Client: The target is a NIPSNAP domain-containing protein from unclassified Chloroflexota.

Target sequence: MQYINRFNVLPHKSEAFRDWLKKNDKLLHEGMPEGWQYLGTWFTVRGFGRYDCEMRYELDDYAVLGGDFGSDALQEAWLEILDSLAPNLGETYLMKSAEDISIMKGA

Starting binder: SKKRERMAKKMMKYFKRIIASYLKENGDDDDEDEVEEMTVEDVIEIFEGSDNFFVKMFISVLKNQ

Computed backbone of the complex, before any changes:
């Protein structure tokens, strides 16, 4: 199951956000809470969407959203970037693969 | 600690900016003073029911300061 966060970066904070991604790349890939895998960050190059970028995560299941918030270091990294983000939190999506959609088939 | 207090202040500032942006988009032109005076408890009450994982994490930080 994939968790996607789409958001905007403040107009003059793009370099700060990119620097934050580089600084925290190892922490994002290796320091996520149990059941989360950071897949990366994508920037909009061309499109009619309302968002500059998105961050994607693979989740083991829906229950991990009620779990641990990760280490103090990870939480501090997230809080550090808030001054660079547009003040609307963006949008979040939970998505399943079309091949992974299960209806209780012969449980 | 001083770091936790600074983090909580940044988070309060960010949440207040979200609330102010929402109110401005809905045509409420006199509400900036009300937003500036909001307490930690006021902000928690607004965002506590969110399904957004990062919002829930930020609220947890506010509660633990």
């Amino acid at each position: 199951m994939q968790y996607i966060n789409r958001f905007n970066v403040l107009p003059h904070k793009s370099e700060a956000f990119r620097d934050w991604l580089k600084k925290n790349d190892k922490l994002l890939h290796e320091g996520m809470p149990e059941g989360w895998q950071y897949l990366g960050t994508w920037f909009t190059v061309r499109g009619f969407g309302r968002y500059d970028c998105e961050m994607r995560y693979e989740l083991d299941d829906y229950a991990v959203l009620g779990g641990d918030f990760g280490s103090d270091a990870l939480q501090e990294a997230w809080l550090e970037i808030l001054d660079s983000l547009a003040p609307n939190l963006g949008e979040t999506y939970l998505m399943k693969s079309a091949e992974d959609i299960s209806i209780m088939k012969g449980a | 600690s001083k770091k936790r207090e600074r983090m909580a202040k940044k988070m309060m500032k960010y949440f207040k900016r979200i609330i102010a942006s929402y109110l401005k988009e809905n045509g409420d032109d006199d509400d900036e003073d009300e937003v500036e005076e909001m307490t930690v408890e006021d902000v928690i009450e607004i965002f506590e029911g969110s399904d957004n994982f990062f919002v829930k994490m930020f609220i947890s930080v506010l509660k633990n300061q």

Consultant: All structures and outcomes here are computed, and none has been measured experimentally.

Client: What does Phe53 to Leu do in the binder's fourth helix?

Consultant: It comes out behind in the prediction. Phe53 lies against the target's Trp36, Leu65 and Phe69. Leucine keeps Trp36 and the backbone hydrogen bond to target Tyr3, but trades the other two for Tyr3 and Tyr57. A flat ring may fit this aromatic patch better than a branched chain.

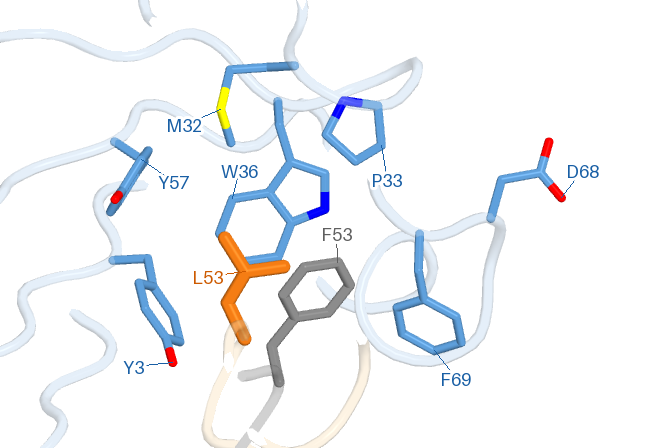
Phe53 to Leu near target Tyr3, Trp36, Tyr57 and Phe69, with the old side chain gray, the new one orange and target residues blue. The close-ups each come from a single predicted structure, whose polar contacts are dashed; the description keeps to bonds found in a majority of the models.

Client: And Tyr14 to Phe in the first helix, with Phe54 to Ala in the fourth?

Consultant: Computed binding is essentially unchanged, so the starting design remains the incumbent. Phe14 still touches target Leu82 but lacks the hydroxyl that bonds to the Ala86 backbone. Ala54 keeps target Trp78 and loses Tyr3 and Tyr57. Gains elsewhere, including a salt bridge from binder Lys3 to target Glu76, may compensate.

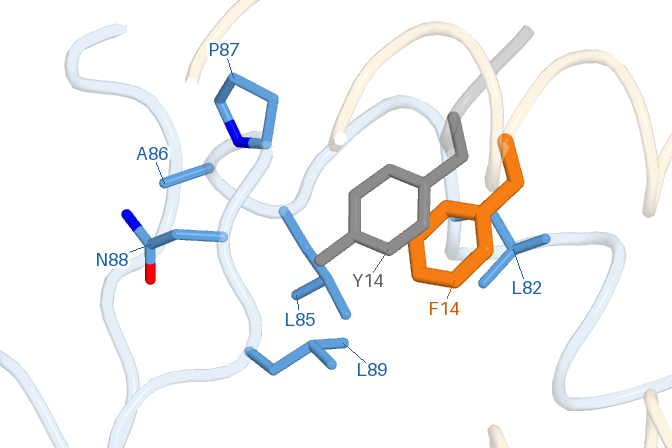
Tyr14 to Phe beside target Leu82, Leu85 and Ala86.

Client: What about Ile18 to Val with Val61 to Met?

Consultant: The modelled interaction gets stronger, and this variant becomes the incumbent. Val18 retains target Pro87 and Leu89, giving up Asn88. Where Val61 only grazes target Gln75, the longer methionine rests against both Gln75 and Leu79. That extra reach is a plausible cause, though neither substitution is tested alone.

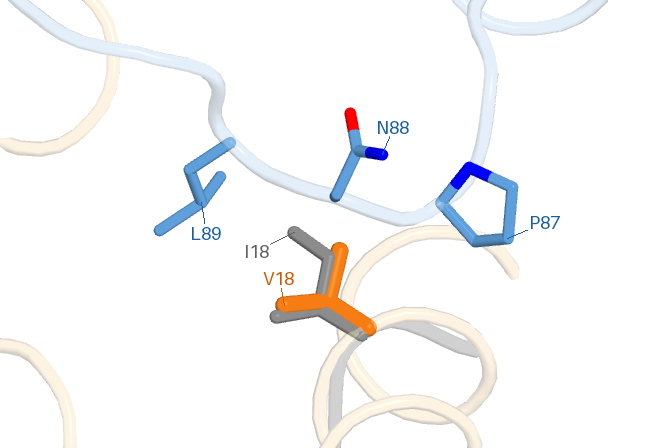
Ile18 to Val beside target Pro87, Asn88 and Leu89.

Client: How does Asp51 to Pro, in the loop before the fourth helix, fare with Phe54 to Ser?

Consultant: Computed binding goes down sharply. The incumbent's Phe54 meets target Asn5, Tyr57 and Trp78, whereas serine only brushes Tyr3 and Asn5. Pro51 loses aspartate's faint contact with target Tyr3. Since the earlier Ala54 variant holds level, losing the ring may not be the whole explanation; serine's polarity or a stiffened loop could matter.

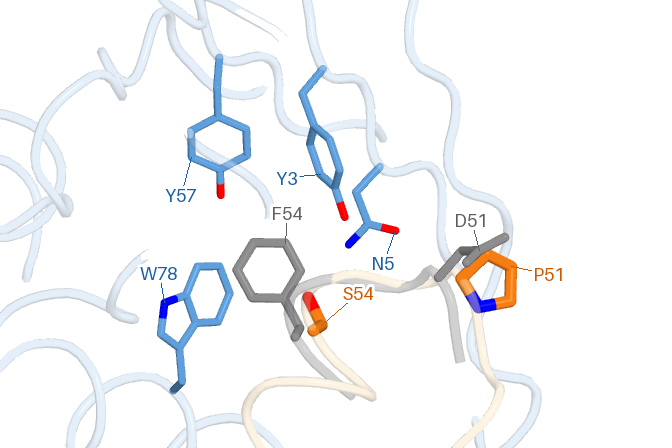
Phe54 to Ser and Asp51 to Pro near target Tyr3, Asn5, Tyr57 and Trp78.

Client: Suppose we change Val18 to Trp and Lys56 to Tyr?

Consultant: That variant ranks worse. Trp18 adds target Asn88 to valine's partners. Tyr56 keeps lysine's contact with target Phe69, adds Trp36 and Leu65, and hydrogen bonds to the Gly67 and Asp68 backbone. These gains don't explain the decline, but binder Tyr14, Phe53 and Phe54 each lose a partner, so the bulky rings may shift the fit.

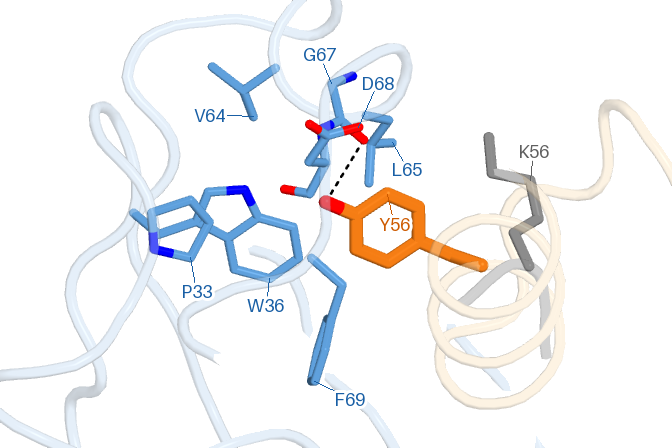
Lys56 to Tyr near target Trp36, Leu65, Gly67, Asp68 and Phe69.

Client: What happens with Met7 to Arg and Lys56 to Met?

Consultant: This pair is expected to help, and both substitutions are carried forward. Met7, in the first helix, touches only target Leu79. Arginine keeps that contact while its charged tip forms salt bridges with Asp72 and Glu76 and a hydrogen bond to Gln75, a good match for this acidic helix. Met56 keeps target Phe69 and adds Tyr3, so either change could contribute.

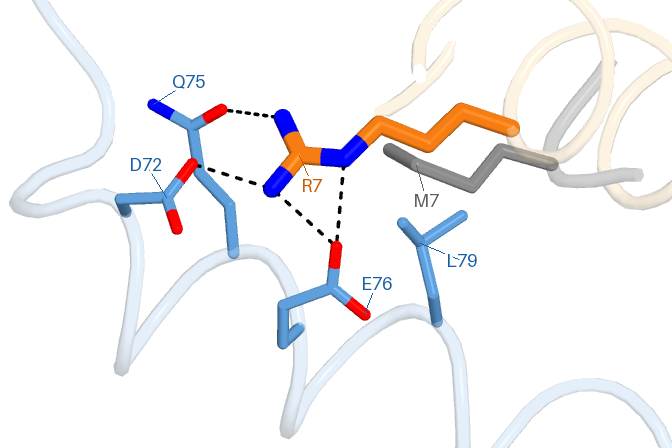
Met7 to Arg beside target Asp72, Gln75, Glu76 and Leu79.

Client: How about Lys10 to Arg with Phe54 to Tyr?

Consultant: The modelled interaction gets weaker. Arg10 simply preserves lysine's salt bridge to target Asp83. Phe54 by now sits among target Phe7, Trp78, Ile81 and Leu85, while tyrosine keeps only Trp78 of these, meeting Asn5 and hydrogen bonding to Tyr57 instead. Its hydroxyl may be poorly suited to that greasy pocket.

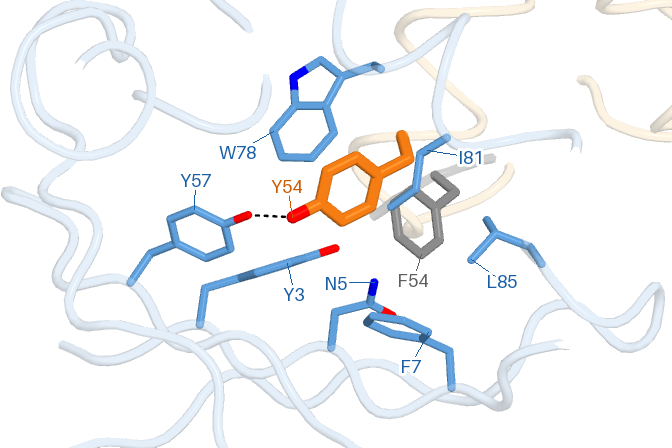
Phe54 to Tyr among target Asn5, Phe7, Tyr57, Trp78, Ile81 and Leu85.

Client: And Ser21 to Asp together with Ser60 to Lys?

Consultant: The prediction hardly moves, and the incumbent stays. Asp21 touches target Pro87 just as serine does. Lys60 keeps target Phe69 and adds hydrogen bonds to the Leu65 and Gly67 backbone, which may gain little because they compete with water.

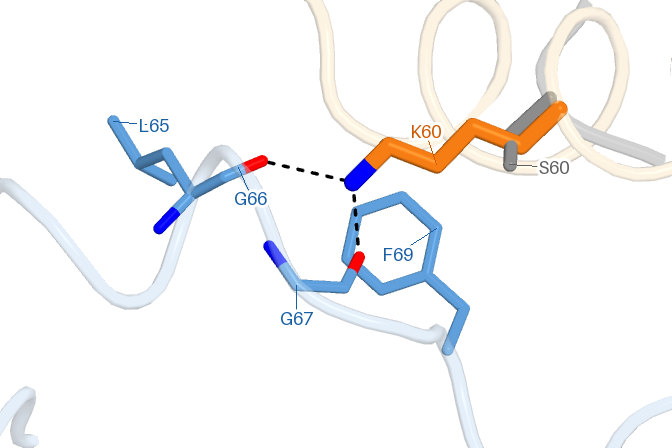
Ser60 to Lys near target Leu65, Gly67 and Phe69.

Client: What follows from Tyr14 to Asn with Phe58 to Val?

Consultant: The variant comes out far behind, and the prediction cannot place it reliably on the target. In the incumbent, Tyr14 covers target Leu82 and Leu85, and Phe58 covers Trp78, Leu79 and Leu82. Shrinking both probably removes too much of the hydrophobic center, although the blame cannot be divided.

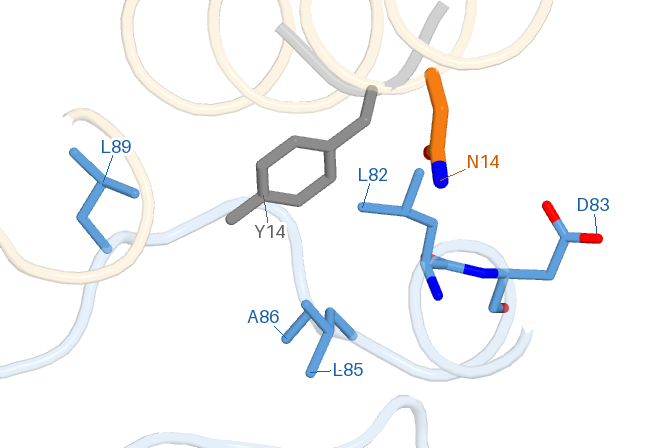
Tyr14 to Asn near target Leu82 and Leu85, with the variant overlaid on the incumbent's pose.

Client: What of Met11 to Tyr with Tyr14 to Leu?

Consultant: These are expected to hurt badly. Tyr11 keeps methionine's contact with target Leu79, adds Leu82 and hydrogen bonds to the Gln75 backbone. Leu14 holds target Leu82 but loses Leu85, and binder Phe54 and Val55 lose Ile81 and Leu89 respectively. Crowding at 11, a missing ring at 14, or both could be responsible.

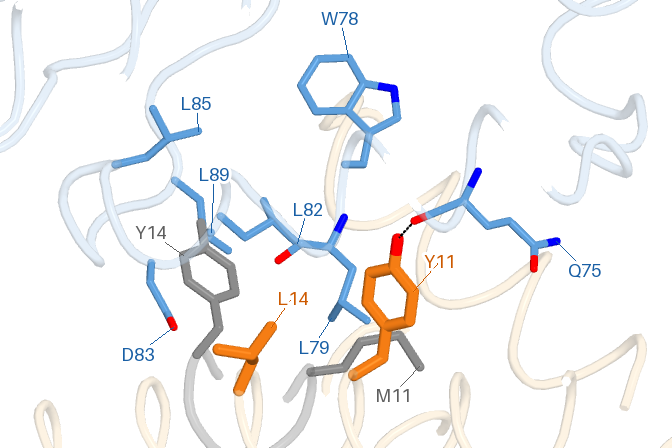
Tyr14 to Leu and Met11 to Tyr near target Gln75, Leu79, Leu82 and Leu85.

Client: What does Phe58 to Met do by itself?

Consultant: It ranks level with the incumbent and is not kept. Methionine gives up target Trp78 but still reaches Leu79 and Leu82, which suggests that a long hydrophobic chain can stand in for this ring.

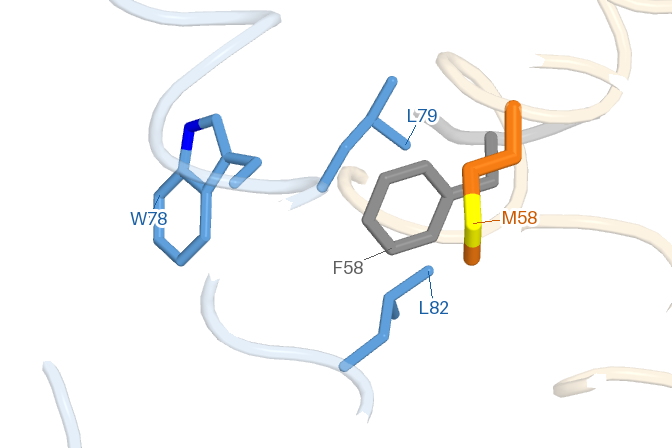
Phe58 to Met beside target Trp78, Leu79 and Leu82.

Client: And Arg17 to Asp with Asp51 to Glu?

Consultant: Computed binding stays roughly where it is, so neither is adopted. Asp17 loses arginine's hydrogen bond to the target's Leu85 backbone and only skims Pro87. Glu51 keeps the backbone hydrogen bond to target Tyr3 but drops the one to Thr92. Neither lost bond seems to carry much weight.

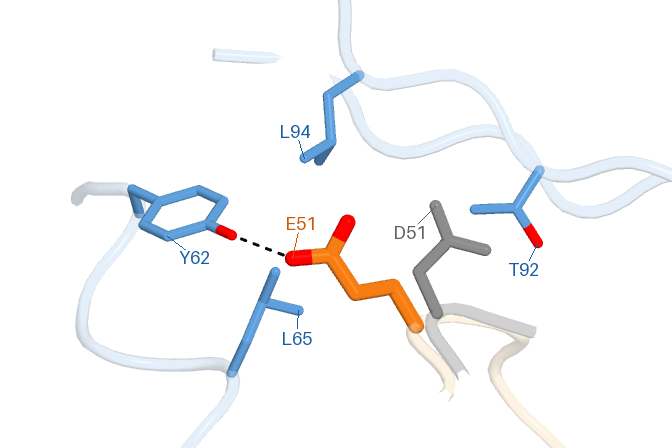
Asp51 to Glu near target Tyr62, Leu65, Thr92 and Leu94.

Client: How does Phe53 to His compare?

Consultant: It comes out ahead in the prediction and becomes the incumbent. Histidine keeps the current phenylalanine's contacts with target Tyr3, Asn5, Trp36 and Tyr57, though not Trp78. Its backbone hydrogen bond goes to target Thr92 instead of Tyr3, and binder Asp51 releases both residues. A smaller, polar ring may suit this mix of aromatic and polar neighbors, offering the flat face that leucine lacks.

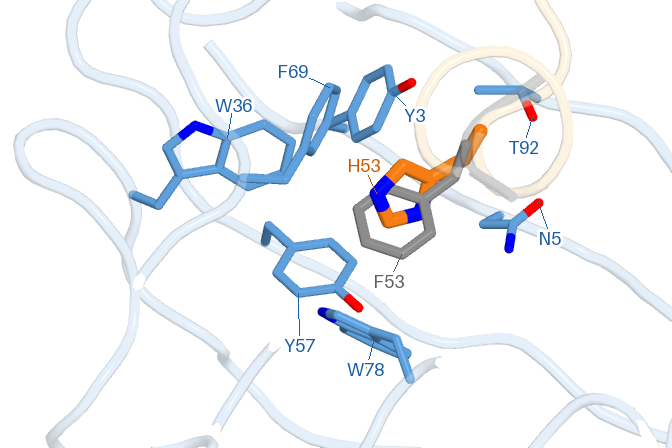
Phe53 to His among target Tyr3, Asn5, Trp36, Tyr57 and Thr92.

Client: What about Met11 to Ile with Asn52 to Ser?

Consultant: Computed binding goes down. Ile11 touches target Leu79 as methionine does. In the binder's loop, Ser52 stays against target Gly90 but loses asparagine's hydrogen bond to its backbone. That loss is a likely cause, though isoleucine's branching could also matter.

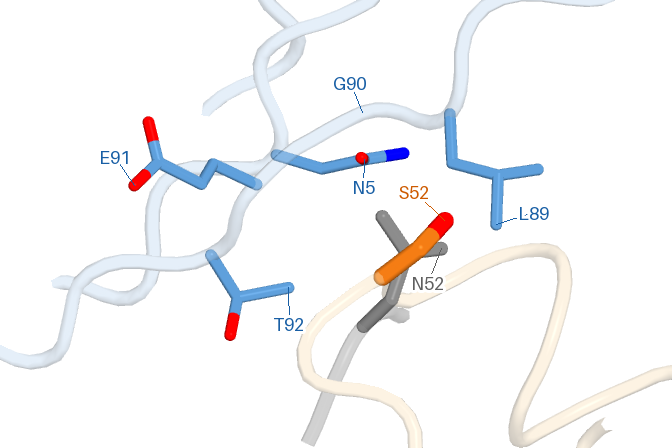
Asn52 to Ser beside target Gly90, Glu91 and Thr92.

Client: And Val55 to Pro, early in the fourth helix?

Consultant: The modelled interaction gets much weaker. Valine rests on target Leu89, while proline has no lasting partner. Binder His53 also loses target Asn5 and Trp36, and Phe54 loses Ile81. Proline's rigid backbone probably disturbs the turn that presents these side chains.

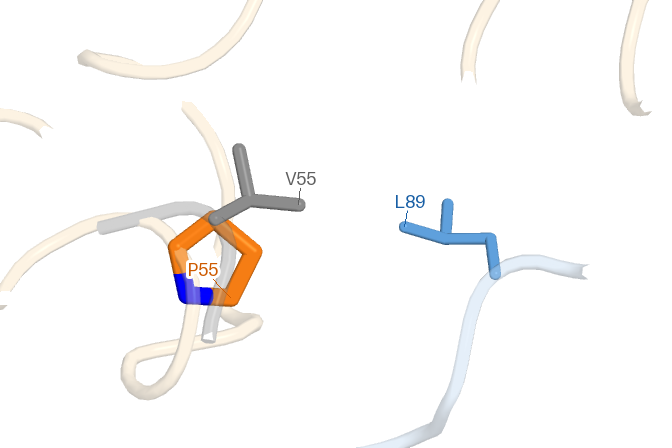
Val55 to Pro beside target Leu89.

Client: What happens with Asn52 to Ser and His53 to Phe?

Consultant: The variant ranks far worse. Ser52 loses the bond to target Gly90 and only grazes Tyr3 and Thr92. Phe53 keeps target Tyr3 and Trp36 but leaves Asn5, Tyr57 and Thr92 for Met32, Pro33 and Phe69, while binder Phe54 loses Phe7 and Ile81. Asn52 and His53 may together hold this segment in place.

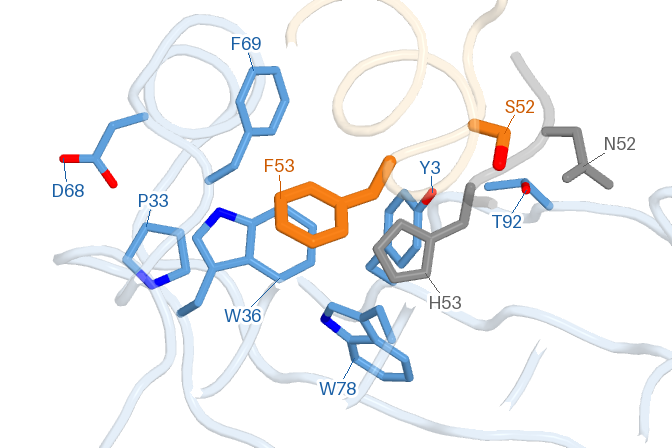
His53 to Phe and Asn52 to Ser near target Tyr3, Pro33, Trp36, Phe69 and Thr92.

Client: Which design is best overall?

Consultant: The one carrying Met7 to Arg, Ile18 to Val, Phe53 to His, Lys56 to Met and Val61 to Met. It ranks far better than the start, and its interface is confidently predicted.

Final binder: SKKRERRAKKMMKYFKRVIASYLKENGDDDDEDEVEEMTVEDVIEIFEGSDNHFVMMFISMLKNQ

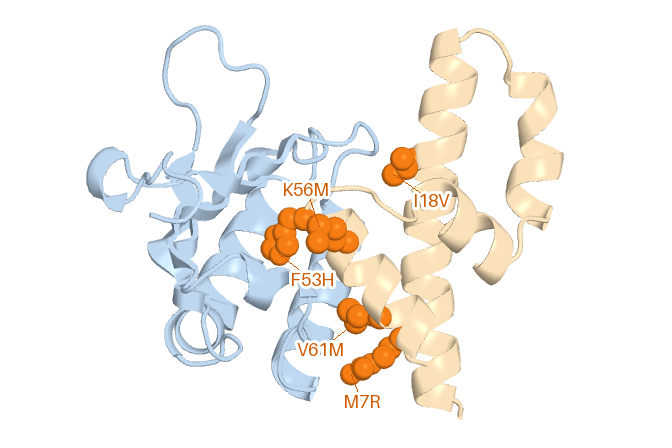
The final complex, with the target pale blue, the binder pale orange and side chains that differ from the start as orange spheres.

Client: So what does this target want from a binder?

Consultant: The predictions favor hydrophobic cover over the target's Trp78, Leu79, Leu82 and Leu85. On the binder, that means an aromatic ring at 14, Phe or Met at 58, Met at 11 and 61, and probably Phe at 54, with valines at 18 and 55 against target Leu89.

Around that center, they favor Arg7 facing target Asp72 and Glu76, accompanied by Met56, along with Asn52 bonding to the target's Gly90 backbone and His53 against its strands. Binder positions 17, 21 and 60 appear tolerant.

The clearest things to avoid are Pro55 and Leu53. With less certainty, because these changes come in pairs, the predictions also disfavor shrinking 14 and 58 together, Leu14 with Tyr11, bulky rings at 18 and 56, Pro51, Ser52 and a hydroxyl at 54.